A lone phenylalanine sat among the mostly polar and charged residues of a helical site on the target, a Cthe_2314 family HEPN domain-containing protein from Pseudomonadota. The binder was a 117-residue nanobody, numbered sequentially rather than by an antibody scheme. All structures and binding effects were computed, not measured.

Target sequence: MSAIGKFIPKSGAECRIEIDNAFKNMSITLEYLKHQEYQGSSYKFSDHHSFHIENFLLRLTSVVDRSYLLAGSTMLMENSKIERLGGKSNINKELRLFSSTSVDILSKMEQSIAHLRESRNQVAHQAGFSSKNICILQAIENSELESISVKKITDFMSYDEIKKLVIKEPIEDFERVLSVMDDLVQQLINSLSFVYSGVVRHT

Starting nanobody: QLQLVESGGGLVQAGGSMRLSCAASGFTDDYHIGWHRQAPGKQRELVAKIRQIVIWYDDSVKGRFTISRDNTKNTVYLQMNSLKVEDTAVYYCAAFIFVNTTLVYYWGQGTQVTVSS

Computed backbone of the complex, before any changes:
Amino acid sequence: MSAIGKFIPKSGAECRIEIDNAFKNMSITLEYLKHQEYQGSSYKFSDHHSFHIENFLLRLTSVVDRSYLLAGSTMLMENSKIERLGGKSNINKELRLFSSTSVDILSKMEQSIAHLRESRNQVAHQAGFSSKNICILQAIENSELESISVKKITDFMSYDEIKKLVIKEPIEDFERVLSVMDDLVQQLINSLSFVYSGVVRHT
Amino acid sequence: QLQLVESGGGLVQAGGSMRLSCAASGFTDDYHIGWHRQAPGKQRELVAKIRQIVIWYDDSVKGRFTISRDNTKNTVYLQMNSLKVEDTAVYYCAAFIFVNTTLVYYWGQGTQVTVSS
């Protein structure tokens, strides 16, 4: 250990712990997203709400990334081949030799979050989360209440009605995606057992 | 031994509340434990499920029903509030898990929930 440090492949156990932590953190974030108010802060409701949406999106992507690393680690691939650019393609190429089912599961994970891809990319590039209803809420909150545009909106829907939509919008989709992702992770872990079954059968 | 023992059903007035219990012994924490319901002439539908900390609700019950787990008693609860006549059904506790990509189910006997107007 005192000589030259070497890159040690990440274990499957480490990947599973990281996935479990991501699910825990997303569940905590869903609790915050259900708040009607964020007491004790100088920041507006929309600022807090967007912050928690951003955290959810980043952790959701982390589940997908860690699921690919789990597959790569199960096949004993070197971390340099799975963590760099093109690592998902390398994992899929190797994985297809043993289990097209596992490749299909990983593809379904990507598909399950595809509708959130643009929002996640904006957050990952530090642009933040935005939606039409959040932008409307922010316009009301930032002292534009007296403007003709804000008045036209609030004549149609009150601030509280818009806020209820803002709270509801992400929760239904995020709860669904979280459940779908949990199912897919369980399926992936089961389908990765092909490695042990194949080895036993050949020996 | 794998066992699912349901309790808590009965008659309740609309707007009322009821709690169902499912004692689910012998199932690892990898299993989903959930509640399905079947109204007369309809197919059985999943209402709520829990696996570890991940919870899911059908849209028809969100905000009214709450699923929870007491790991010390191996019991899953379904708290049903603001009950409507359309919630009338036989409610089944189930334990289920993916084997590869297929769900394998263990079913309780079911308990009748009747919501009167």

Each trial was compared with the template, the best design up to that point. The first swapped aspartate 30 to histidine in CDR1 and arginine 51 to lysine in CDR2. The starting design had no reliable placement on the target, so neither residue had assignable contacts. With the pair introduced, predicted binding was looser. The variant could not be placed either, leaving the loss unexplained, and the template was kept.

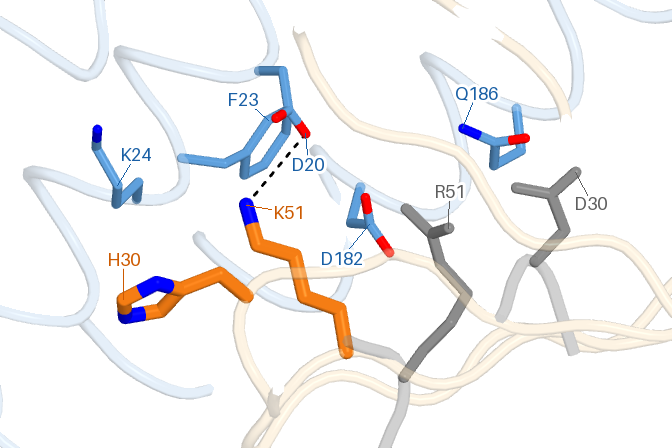
Aspartate 30 to histidine and arginine 51 to lysine, with old side chains in gray, new ones in orange, and target Asp20, Phe23, Lys24, Asp182 and Gln186 in blue. The close-ups each come from a single predicted structure, whose polar contacts are dashed; only those that persist from model to model count as bonds in the text.

Trial 2 swapped threonine 101 to tyrosine in CDR3, again with no known contacts. Computed binding went down against the template. The pose remained uncertain and offered no reason why the larger ring fared worse.

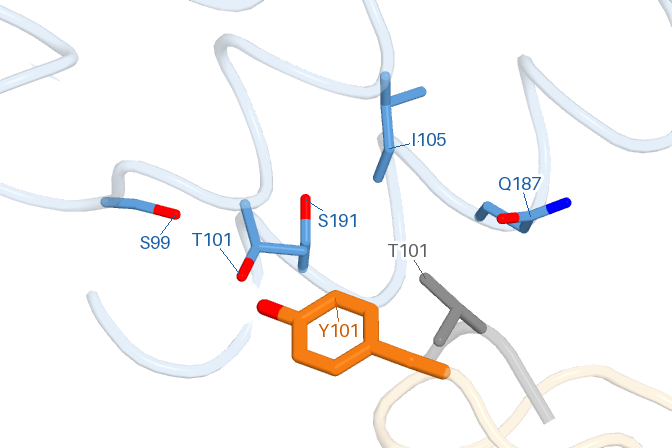
Threonine 101 to tyrosine, with target Ser99, Thr101, Ile105, Gln187 and Ser191.

Trial 3 swapped isoleucine 53 to tyrosine, at a CDR2 position whose partners were also undefined. In the modelled complex, the variant bound more favorably and became the template. A credible pose emerged, with Tyr53 lying against target Phe23 and Lys24 and making a backbone hydrogen bond with target Ser27. The ring probably suited this patch because its broad face could meet both the phenylalanine and the aliphatic stem of the lysine.

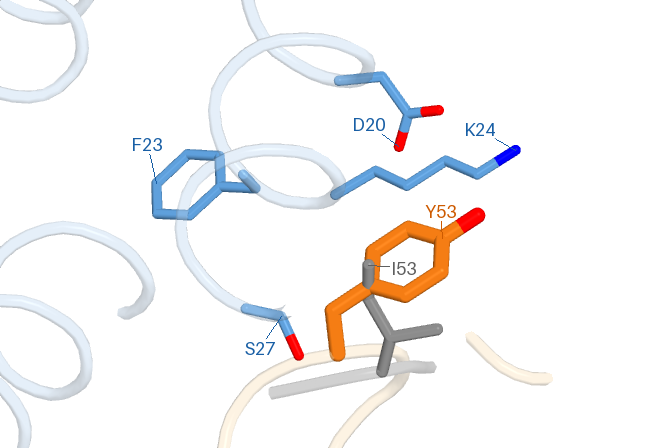
Isoleucine 53 to tyrosine, with target Asp20, Phe23, Lys24 and Ser27.

Trial 4 swapped isoleucine 97 to valine in CDR3, where Ile97 only grazed target Gln186. Binding was expected to be far weaker than the template's, and the pose became uncertain. So slight a contact did not explain this, although the missing carbon may have supported the loop from within.

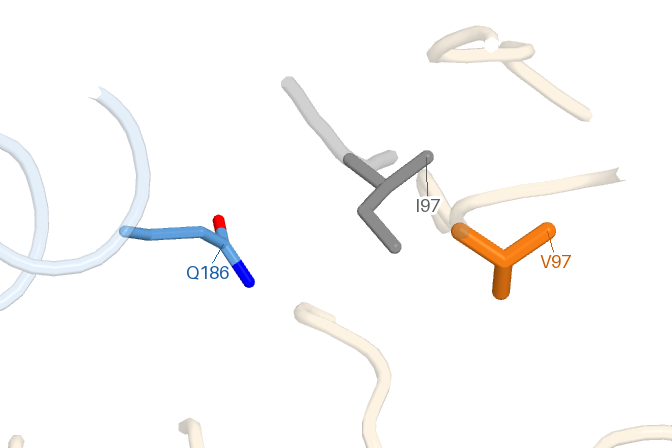
Isoleucine 97 to valine, superimposed on the template's pose, with target Gln186.

Trial 5 swapped phenylalanine 98 to tyrosine in CDR3. Phe98 rested on target Asp183, Gln186 and Gln187, with a backbone hydrogen bond to Asn190. Predicted binding strength seemed about level with that of the template, which was retained. Tyr98 kept these contacts, and binder His32 gained a hydrogen bond to target Gln186. The shared ring apparently did the work, with little net benefit from the hydroxyl.

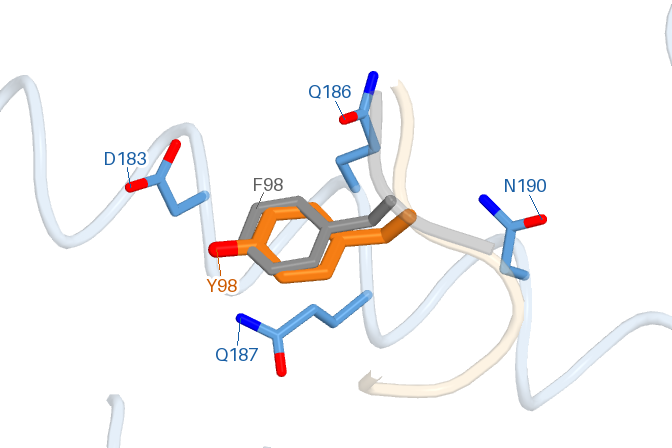
Phenylalanine 98 to tyrosine, with target Asp183, Gln186, Gln187 and Asn190.

Trial 6 swapped arginine 51 to asparagine. Arg51 lay against target Asp182 and formed a salt bridge with it. The prediction was that binding went sharply down. No dependable pose remained, plausibly because the short, neutral asparagine had neither the reach nor the charge to pair with the carboxylate.

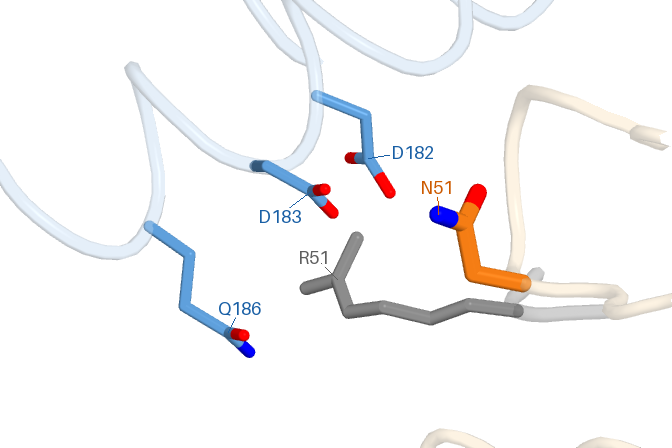
Arginine 51 to asparagine, superimposed on the template's pose, with target Asp182, Asp183 and Gln186.

Trial 7 combined tryptophan 56 to histidine in CDR2 with phenylalanine 98 to glutamine. Trp56 leaned on target Ser179, while Phe98 covered target Asp183, Gln186 and Gln187. Introducing the two swaps gave much looser modelled binding, and the nanobody could no longer be placed with confidence. Each reduced nonpolar surface, but their effects could not be separated.

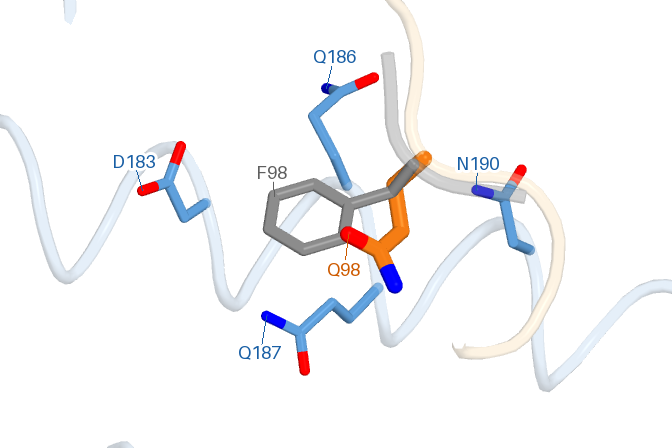
Phenylalanine 98 to glutamine, with target Asp183, Gln186, Gln187 and Asn190.

Trial 8 paired tyrosine 53 to aspartate with tryptophan 56 to leucine. The tyrosine met target Phe23, Lys24 and Ser27, and the tryptophan met Ser179. Computed binding fell far below the template's, with no settled pose. A small charged group would be a poor partner for target Phe23, though this trial alone could not assign the loss.

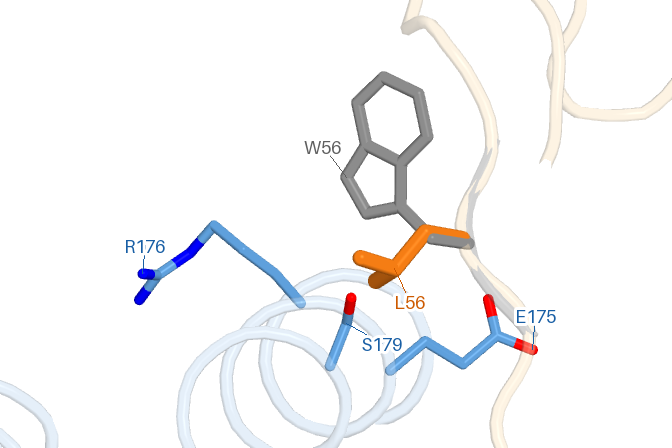
Tryptophan 56 to leucine, superimposed on the template's pose, with target Glu175, Arg176 and Ser179.

Trial 9 swapped only phenylalanine 98 to threonine, replacing the ring that lay over target Asp183, Gln186 and Gln187. In simulation, the variant bound far less favorably than the template and lost its defined placement. Together with the tyrosine and glutamine variants, this suggested that the position needed a broad aromatic face, even against polar partners.

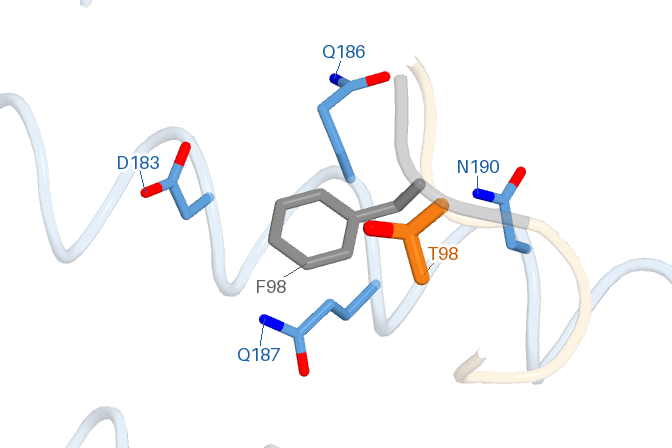
Phenylalanine 98 to threonine, with target Asp183, Gln186, Gln187 and Asn190.

Trial 10 swapped valine 54 to phenylalanine and tryptophan 56 to tyrosine, both in CDR2. Val54 nestled among target Phe23, Leu178, Ser179 and Asp182, and Trp56 touched Ser179. Expected binding was much weaker than the template's, and the pose was unresolved. Phenylalanine may have overfilled the valine's niche, although the other swap could also have contributed.

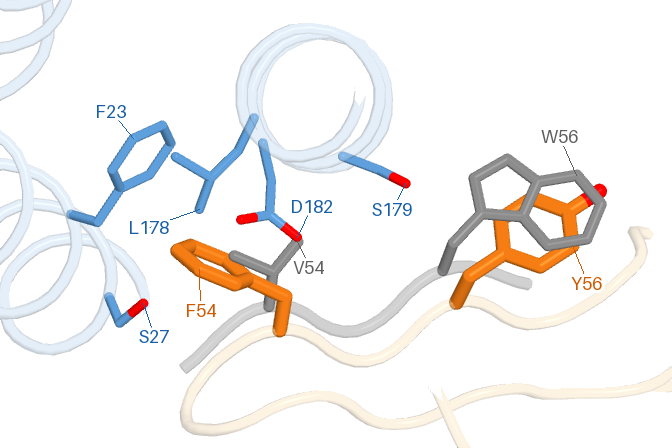
Valine 54 to phenylalanine and tryptophan 56 to tyrosine, with target Phe23, Leu178, Ser179 and Asp182.

Trial 11 combined tryptophan 56 to leucine with asparagine 100 to glycine in CDR3. Trp56 sat on target Ser179, and Asn100 brushed target Gln187 and Asn190. Predicted binding strength appeared higher, and both swaps entered the template. Leu56 kept the Ser179 contact, Gly100 made a backbone hydrogen bond to Asn190, and binder His32 gained a hydrogen bond to target Gln186. Glycine's flexibility may have let the loop approach the helix, but neither swap was tested alone. Leucine's acceptance here pointed to Asp53 as the likelier problem in trial 8.

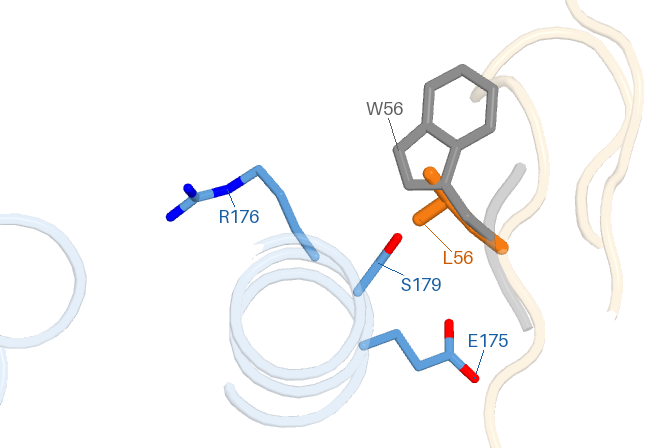
Tryptophan 56 to leucine, with target Glu175, Arg176 and Ser179.

Trial 12 swapped valine 54 to leucine and leucine 56 to asparagine. In this template, Val54 contacted target Leu178, Ser179 and Asp182, and Leu56 contacted Ser179. With these changes, modelled binding became far looser and no trustworthy pose was found. Crowding at position 54, lost nonpolar packing at 56, or both may have been responsible.

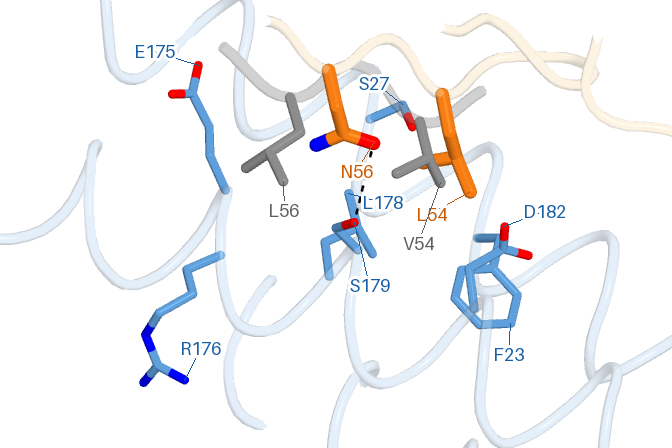
Valine 54 to leucine and leucine 56 to asparagine, with target Phe23, Glu175, Leu178, Ser179 and Asp182.

Trial 13 swapped histidine 32 to glycine in CDR1 and glutamine 52 to proline in CDR2. His32 was hydrogen-bonded to target Asp183 and Gln186, while Gln52 scarcely reached target Asp20. The prediction put binding up, and the variant became the template. Neither new residue held a steady target contact, and the backbone hydrogen bonds linking binder Asp30 to target Gln186 and binder Tyr53 to target Ser27 disappeared. However, binder Arg51 and Phe98 gained packing against target Asp182 and Gln186, respectively. The benefit was probably indirect, with glycine making room, proline stiffening CDR2, or both.

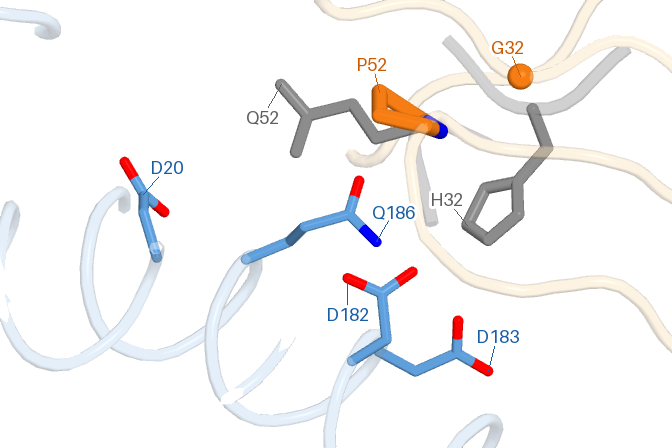
Histidine 32 to glycine and glutamine 52 to proline, with target Asp20, Asp182, Asp183 and Gln186.

Trial 14 swapped aspartate 30 to glutamine, at a position that only skimmed target Gln186. Computed binding dropped relative to the template. Gln30 made the same faint contact, but hydrogen bonds from binder Lys49 to target Ser179 and from binder Arg51 to target Gln186 were lost. The aspartate may have helped orient these basic side chains.

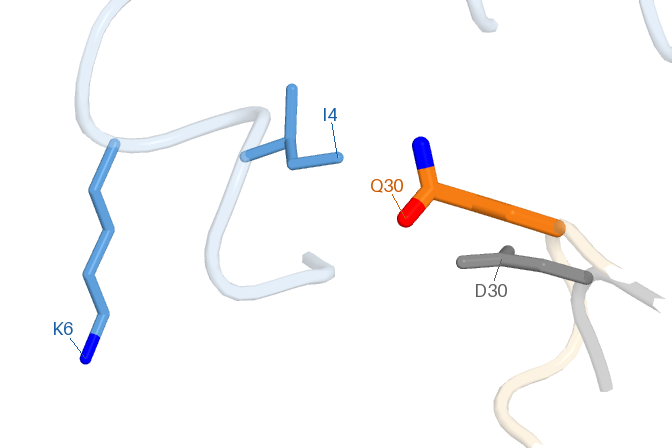
Aspartate 30 to glutamine, with target Ile4 and Lys6.

Trial 15 paired valine 54 to isoleucine with valine 99 to histidine in CDR3. Val54 sat against target Leu178, Ser179 and Asp182, and Val99 lightly touched target Asn190. The simulated variant bound far less favorably than the template. Ile54 additionally reached target Phe23, His99 stayed marginal, and binder Thr101 met target Ile105, but binder Phe98 lost its packing on Gln186 and its backbone hydrogen bond to Asn190. Either swap may have shifted CDR3 at a cost that the added contacts did not repay.

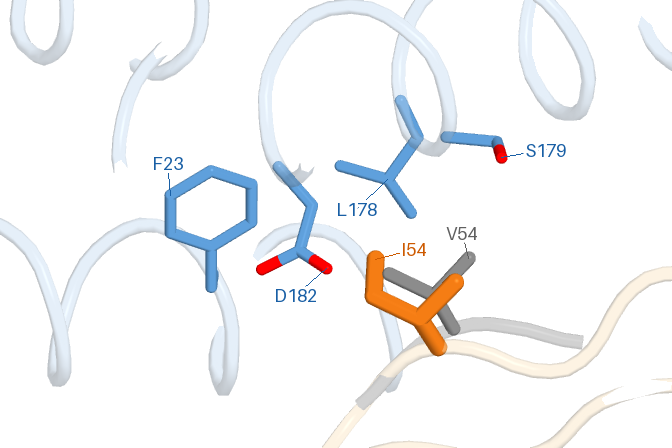
Valine 54 to isoleucine, with target Phe23, Leu178, Ser179 and Asp182.

The best design overall came from trial 13 and carried Gly32, Pro52, Tyr53, Leu56 and Gly100. It ranked far above the start in predicted binding, with moderate confidence in its interface.

Final nanobody: QLQLVESGGGLVQAGGSMRLSCAASGFTDDYGIGWHRQAPGKQRELVAKIRPYVILYDDSVKGRFTISRDNTKNTVYLQMNSLKVEDTAVYYCAAFIFVGTTLVYYWGQGTQVTVSS

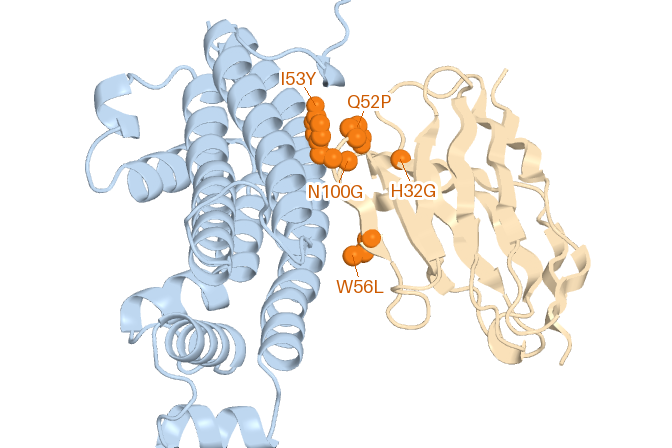
The whole final complex, with the target in pale blue, the binder in pale orange and side chains that differ from the start as orange spheres.

Against this target, the predictions favored an interface carried by CDR2 and CDR3. Basic binder residues matched the acidic helix, Lys49 pairing with target Asp183 and Arg51 with target Asp182. Aromatic rings suited binder position 53, against target Phe23 and Lys24, and position 98, where phenylalanine or tyrosine covered target Asp183, Gln186 and Gln187. A compact valine at 54 and a leucine at 56 fitted around target Ser179, while binder Gly100 offered its backbone to target Asn190 and binder Thr101 lay on target Gln187. The predictions disfavored a short neutral residue at 51, loss of the ring at 98, and the replacements tried for Asp30 and Ile97, despite their slight contacts. On the weaker evidence of paired swaps, they also argued against a negative charge at 53 and anything larger than valine at 54.